# Editing a minibinder against an MqsA family antitoxin

The site on this target posed a problem of mixed chemistry. Its strands and helices presented nonpolar side chains among acidic ones, alongside exposed backbone groups. A binder had to cover greasy surface while leaving the polar groups with either water or a partner.

The target was a type II toxin-antitoxin system MqsA family antitoxin from Candidatus Accumulibacter, possibly a single domain of it, and the binder was a 74-residue minibinder. All structures and affinities here were computed predictions, with no measurements behind them.

Target sequence: MKCPICRHGETRPGAVTVPLECGGMTIVFREVPALVCENCGEAFHDEAVTASLLKQAEQAAAAGVEIDVRRFAVAA

Starting binder: MHSSKSLFSQREIIKFLTMKQKLMKVSTREEIKEIMREFIKELGAPPEEALKQFGGFMSPEKKEIFKEVVEEMQ

Computed backbone of the complex, before any changes:
Amino acid sequence: MKCPICRHGETRPGAVTVPLECGGMTIVFREVPALVCENCGEAFHDEAVTASLLKQAEQAAAAGVEIDVRRFAVAA
Amino acid sequence: MHSSKSLFSQREIIKFLTMKQKLMKVSTREEIKEIMREFIKELGAPPEEALKQFGGFMSPEKKEIFKEVVEEMQ
């Protein structure tokens, strides 16, 4: 798929690190599935991955997490 | 339901998460709407596209308020 940001590169399946900061919390998800632009490096996540990231981040913030690093879930 | 835009950049996800965390700190409808307007402006997308892209991640109550904001910004 052509990258919607740079409009030059193709996006390819890959995995990226997603650092999310909000409030006083930083949570880093490693190995998150993405489509990555081969030209500009921008990464895009589908709806299911996005929903999981948001839910986990919101739960961590509500639980008072200040810093966490985790590998994105590897379903069996 | 016909939207094909189901891809989310890391920056868009961070902006949305930031909006939701700010919403937890306010209680009046007008405060909620101002935070939502800020989010839509930061996305840099047409307001109706923001609703299509992110509306499914909101509670029914917040989605209704978001729809009102979108209509006002058209």

Each variant was made from, and compared with, the parent sequence, meaning the best design up to that point.

## Q to T at position 10

Changing Q to T at position 10, in the binder's first helix, left predicted affinity about level. The glutamine had touched target V18 and hydrogen-bonded to the backbone of target T17. Threonine kept V18 but bonded instead to target H45 and, backbone to backbone, to target A43. The exchange appeared to be an even one, and the parent sequence stayed.

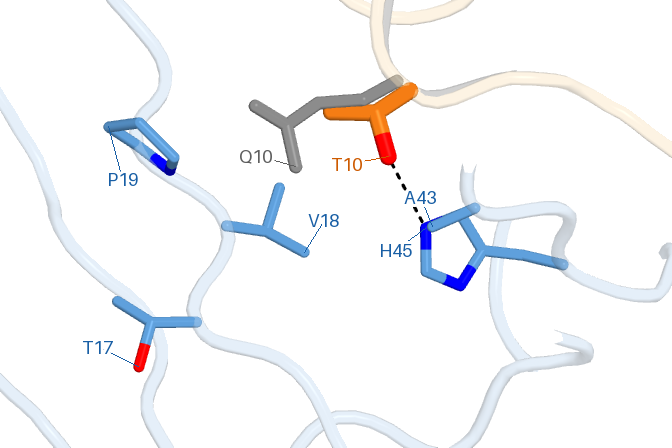
Q to T at position 10 near target T17, V18, A43 and H45, with the old side chain gray, the new one orange and target residues blue. In every panel, a dashed line is a polar contact in that particular model; the text follows the consensus of the predictions, so the two can differ.

## S to K at position 6 and T to E at position 18

Predicted affinity rose with S to K at position 6 and T to E at position 18. Binder residue 6, in the N-terminal loop, only grazed target H45, D46 and E47 before and after. In the first helix, E18 brushed target E21 as threonine had, and now also C22. Lysine may have suited its acidic surroundings, but such faint contacts did not explain the gain, and neither edit was isolated. Both entered the parent sequence.

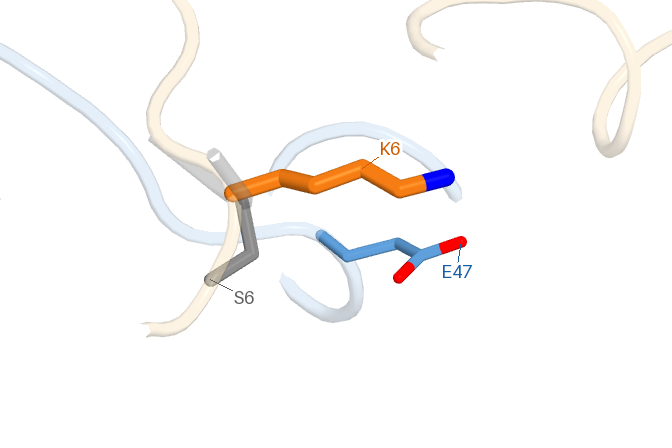
S to K at position 6, with target E47.

## L to F at position 17

L to F at position 17, in the first helix, raised predicted affinity. Leucine had rested against target L20, C22, L54 and A57. The phenyl ring kept these and reached target E21, M25 and E58, probably filling the largely nonpolar patch between strands and helix more completely. Elsewhere, binder Q10 gained a backbone hydrogen bond with target A43, and binder R11 a salt bridge with target E42. F17 was carried forward.

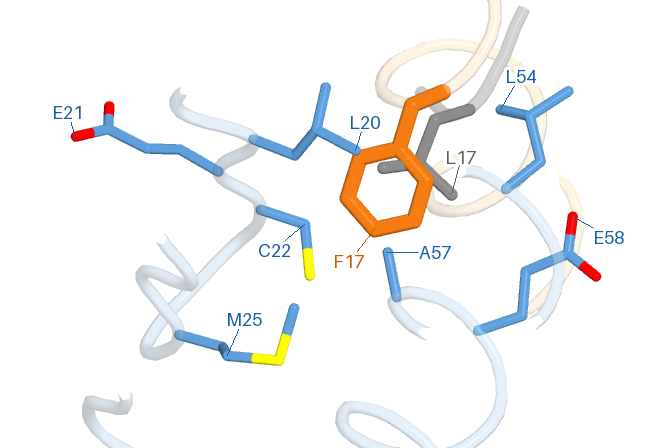
L to F at position 17 among target L20, E21, C22, M25, L54, A57 and E58.

## F to A at position 8

With F to A at position 8, in the N-terminal loop, predicted affinity fell. Alanine preserved the backbone hydrogen bond to target H45 but gave up the ring's contacts with target D46, E47 and T50. Binder K6 and L7 picked up E47 and D46, while binder F57 lost E47 and binder K20 lost its packing against target E58. The neighbours apparently could not replace the ring, and F8 was retained.

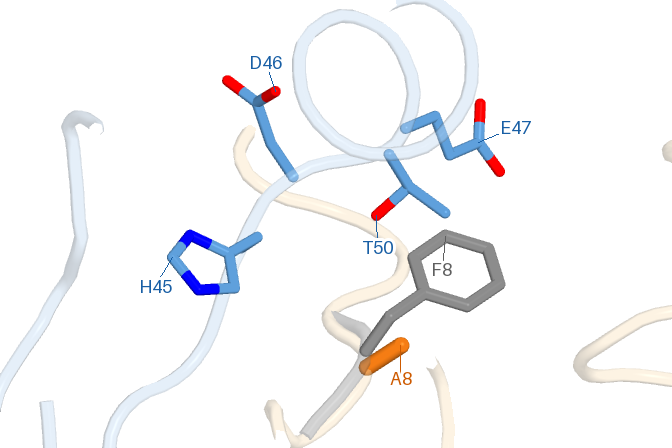
F to A at position 8 beside target H45, D46, E47 and T50.

## L to M at position 7

L to M at position 7 made no clear difference to predicted affinity. Like leucine, this loop methionine lay against target M1, L35 and F44, and it also reached target H45 and D46. Either side chain seemed able to cover the nonpolar patch, so the parent sequence kept leucine.

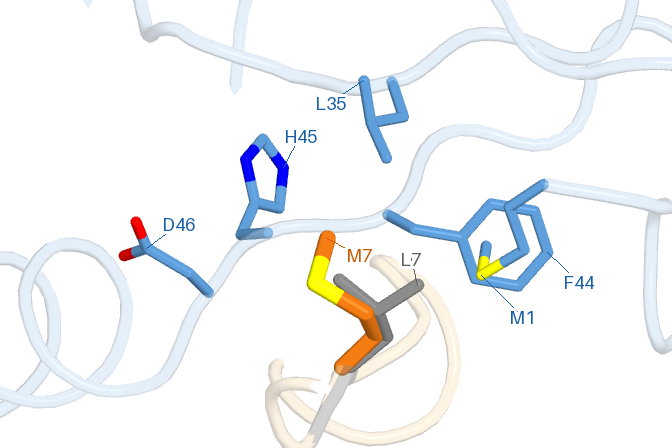
L to M at position 7 with target M1, L35, F44, H45 and D46.

## F to E at position 17

Predicted affinity fell sharply after F to E at position 17. Of the ring's target partners, glutamate held only L20 and C22, and binder K20 stopped packing against target E58. A carboxylate is costly to strip of water, and this one probably also faced repulsion from target E21 and E58. The edit was discarded.

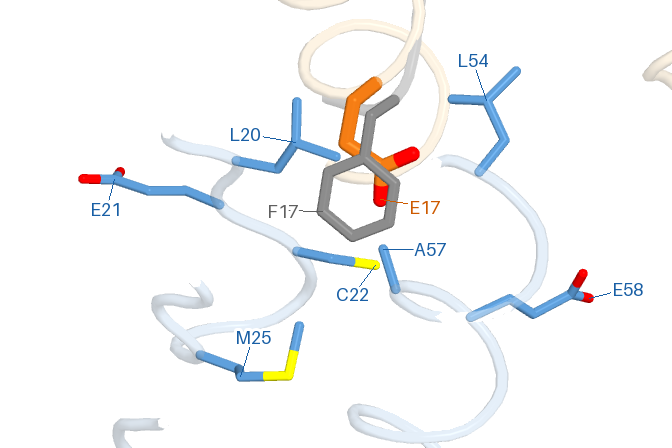
F to E at position 17 near target L20, E21, C22, M25, L54, A57 and E58.

## Q to T at position 10

On the parent sequence now carrying K6, F17 and E18, Q to T at position 10 raised predicted affinity. Here glutamine already had the backbone bond to target A43 and no longer bonded to target T17. Threonine kept A43 and V18 while adding a hydrogen bond to target H45. What had earlier been a trade was now an addition, which may explain the different result. T10 joined the parent sequence.

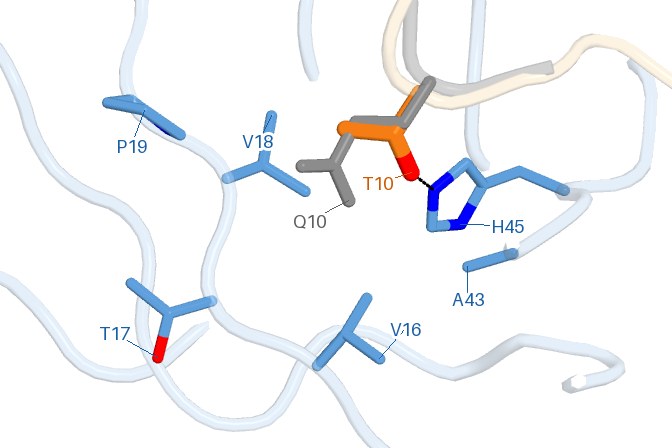
Q to T at position 10 with target V16, T17, V18, P19, A43 and H45.

## M to Q at position 1 and F to L at position 17

Combining M to Q at position 1 with F to L at position 17 lowered predicted affinity. The binder's first residue had no lasting hold on the target in either form. Leucine kept target L20, C22 and L54 but lost E21, M25, A57 and E58. Given the earlier gain from the reverse edit, losing the ring was the likelier cause. Neither edit was kept.

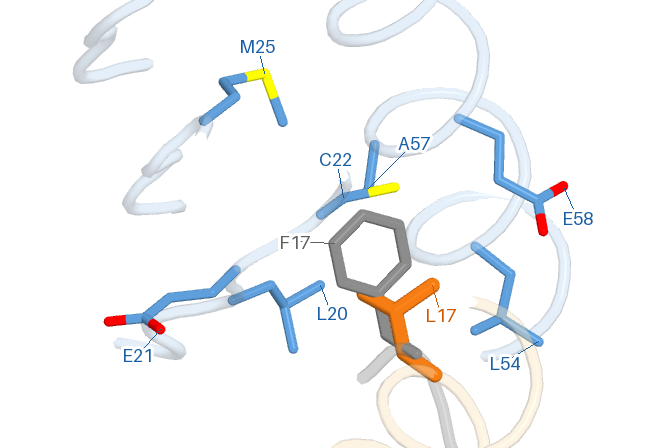
F to L at position 17 among target L20, E21, C22, M25, L54, A57 and E58.

## I to K at position 32

Predicted affinity held steady with I to K at position 32. This site in the binder's second helix made no consistent contact with the target as either residue, and the parent sequence was unchanged.

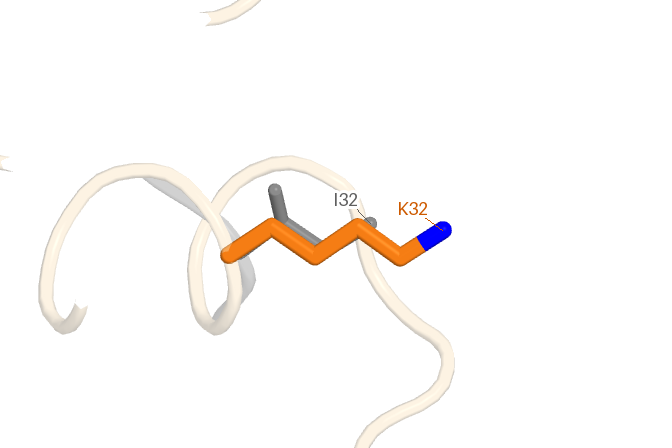
I to K at position 32, with no target residue close enough to be drawn.

## F to A at position 8 and I to Q at position 14

A fall in predicted affinity followed F to A at position 8 with I to Q at position 14. Alanine again forfeited target D46, E47 and T50, and binder L7 shifted from target L35 toward D46. In the first helix, isoleucine had covered target P19 and L20; glutamine kept L20 and hydrogen-bonded to the P19 backbone. Since the alanine edit had been unfavorable alone, the glutamine's effect remained unclear. Both were dropped.

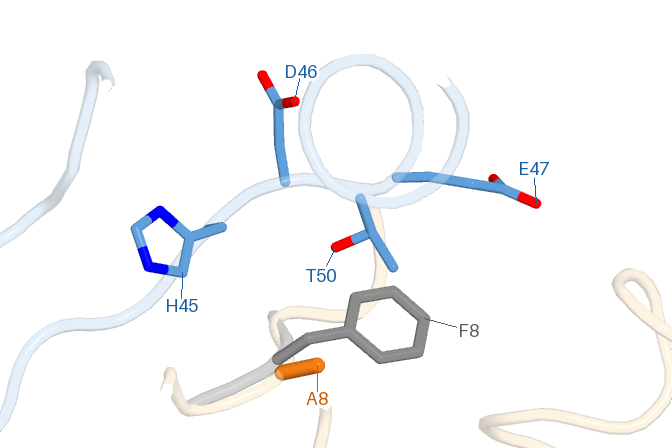
F to A at position 8 near target H45, D46, E47 and T50.

## F to W at position 17 and K to Q at position 20

F to W at position 17 together with K to Q at position 20 left predicted affinity about the same. Tryptophan retained the phenyl ring's target contacts except M25 and added a hydrogen bond to the target E21 backbone. One helical turn along, glutamine lost the lysine's salt bridge to target E58. A larger ring seemed tolerable, though opposing effects could have cancelled. The parent sequence stood.

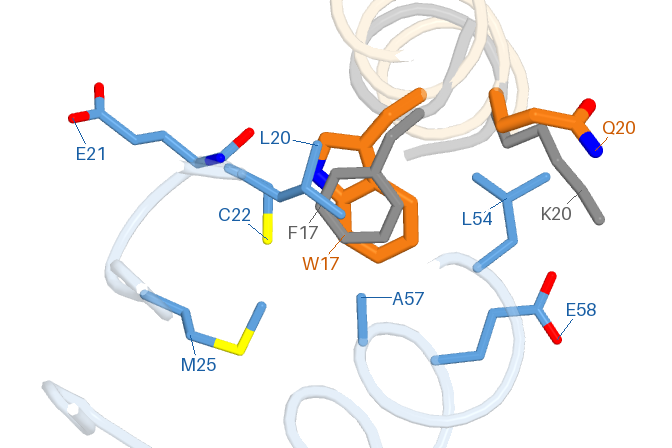
F to W at position 17 and K to Q at position 20, with target L20, E21, C22, M25, L54, A57 and E58.

## L to M at position 7 and E to D at position 61

Predicted affinity hardly moved with L to M at position 7 and E to D at position 61. Methionine again added target H45 and D46 to leucine's contacts, while neither acid at position 61, in the binder's fourth helix, engaged the target. Neither edit was adopted.

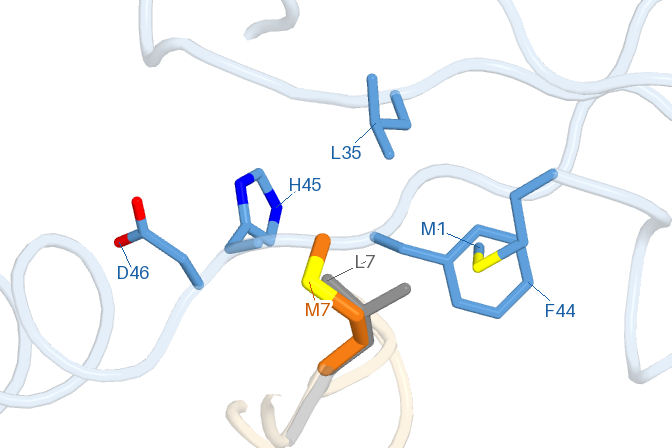
L to M at position 7 beside target M1, L35, F44, H45 and D46.

## L to M at position 7

Made alone on the T10-bearing parent sequence, L to M at position 7 again left predicted affinity level. Target M1, L35 and F44 stayed covered, and the extra reach to polar H45 and D46 appeared to be worth little. Leucine remained.

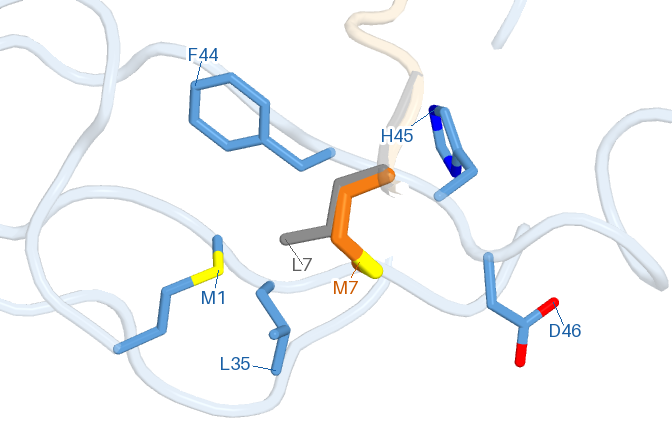
L to M at position 7 against target M1, L35, F44, H45 and D46.

## F to I at position 17

F to I at position 17 brought predicted affinity down. Isoleucine touched target L20, L54 and A57 but missed E21, C22, M25 and E58. Binder I13 gained target L53, while binder K20 lost its salt bridge. As with leucine, nonpolar character seemed insufficient without a ring's breadth, and F17 stayed.

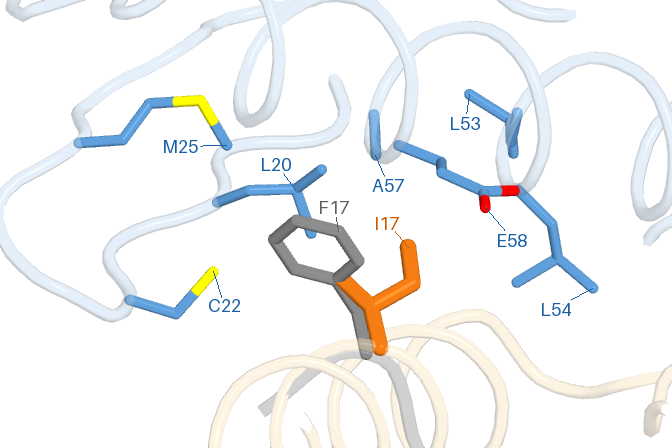
F to I at position 17 with target L20, C22, M25, L53, L54, A57 and E58.

## M to K at position 24

There was no appreciable change in predicted affinity from M to K at position 24, in the first helix. Methionine had stood clear of the target, whereas lysine formed a salt bridge with target E58, to which binder Q21 also hydrogen-bonded. Binder K20 lost its own bridge, however, so one lysine seemingly just replaced another. The edit was not kept.

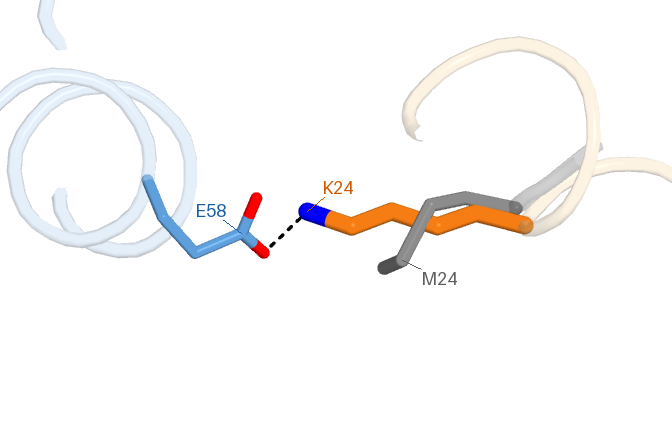
M to K at position 24, with target E58.

## F to D at position 8 and F to L at position 57

Predicted affinity dropped steeply with F to D at position 8 and F to L at position 57. Aspartate kept the target H45 backbone bond and hydrogen-bonded to target T50, but lost target D46 and E47, whose charges may have repelled it. In the third helix, phenylalanine had spanned target E47, T50, A51 and L54; leucine reached only A51. Binder L7 also traded target L35 for D46. The loss could not be apportioned between the edits, and both were rejected.

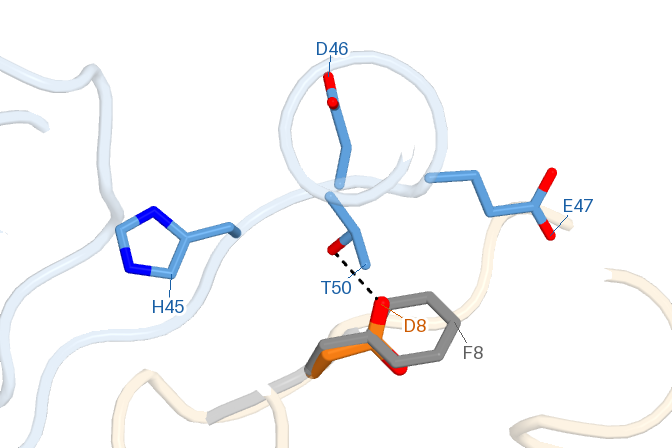
F to D at position 8 among target H45, D46, E47 and T50.

## S to M at position 59

S to M at position 59 left predicted affinity essentially unchanged. Neither side chain at this binder loop position settled against the target, and the parent sequence kept serine.

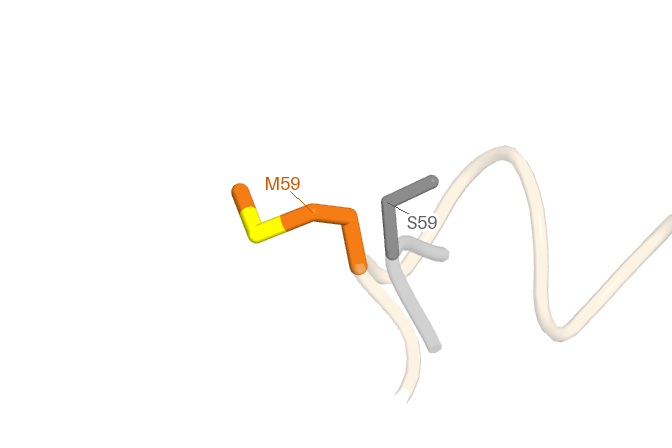
S to M at position 59, with no target residue near enough to be drawn.

## F to Y at position 17 and E to A at position 18

With F to Y at position 17 and E to A at position 18, predicted affinity fell. Tyrosine kept most of the ring's contacts and hydrogen-bonded to the target A57 backbone, but lost target E58. Alanine only skimmed target E21, as glutamate had. Burying a hydroxyl may have been costly, or E18 may have mattered more than its contacts suggested. Neither edit was isolated or carried forward.

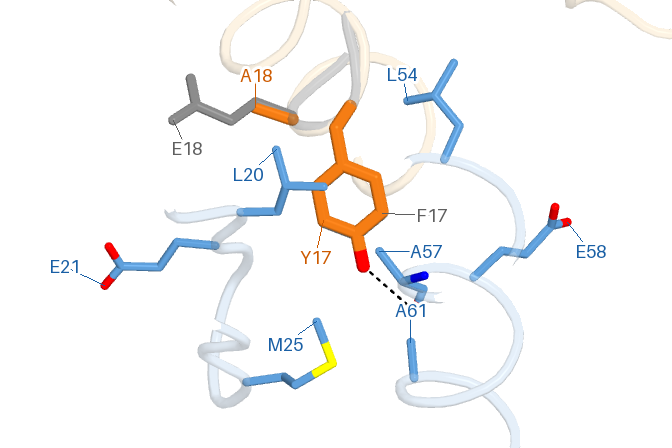
F to Y at position 17 and E to A at position 18, with target L20, E21, M25, L54, A57, E58 and A61.

## The resulting design

The best design carried S to K at position 6, Q to T at position 10, L to F at position 17 and T to E at position 18. Its predicted affinity was far above that of the starting binder, and its interface was modelled with confidence.

Final binder: MHSSKKLFSTREIIKFFEMKQKLMKVSTREEIKEIMREFIKELGAPPEEALKQFGGFMSPEKKEIFKEVVEEMQ

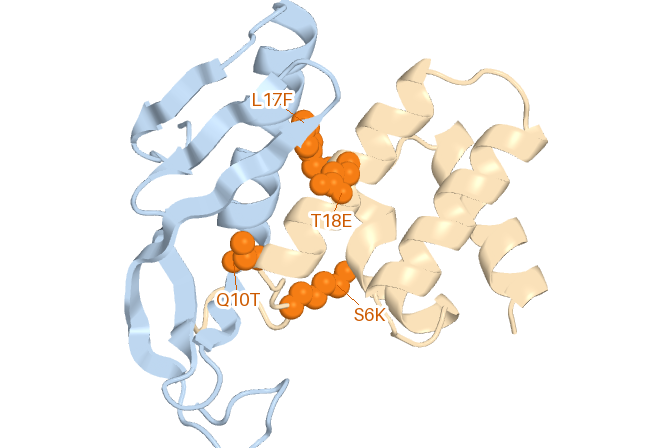
The whole final complex, with the target pale blue, the binder pale orange and the side chains that differed from the start as orange spheres.

## What the predictions favored for this target

The predictions favored phenylalanine at binder position 17, spanning target L20, C22, M25, L54 and A57, and at position 8, over target D46, E47 and T50. Binder F57 covered the adjoining target helix, though it was never edited alone. Position 7 accepted leucine or methionine against target M1, L35 and F44, while binder I13, I14 and F16 supplied further nonpolar cover.

Among polar residues, threonine at binder position 10, bonded to target H45, was favored once K6, F17 and E18 were present. K6 and E18 were supported only as a pair. Binder R11 met target E42, and a lysine at position 20 or 24 could meet target E58, although adding the second brought no predicted gain.

The changes to avoid were smaller aliphatic side chains at binder positions 8 and 17 and, above all, an acid at 17. Aspartate at 8 and tyrosine at 17 were also suspect, though each appeared only alongside another edit.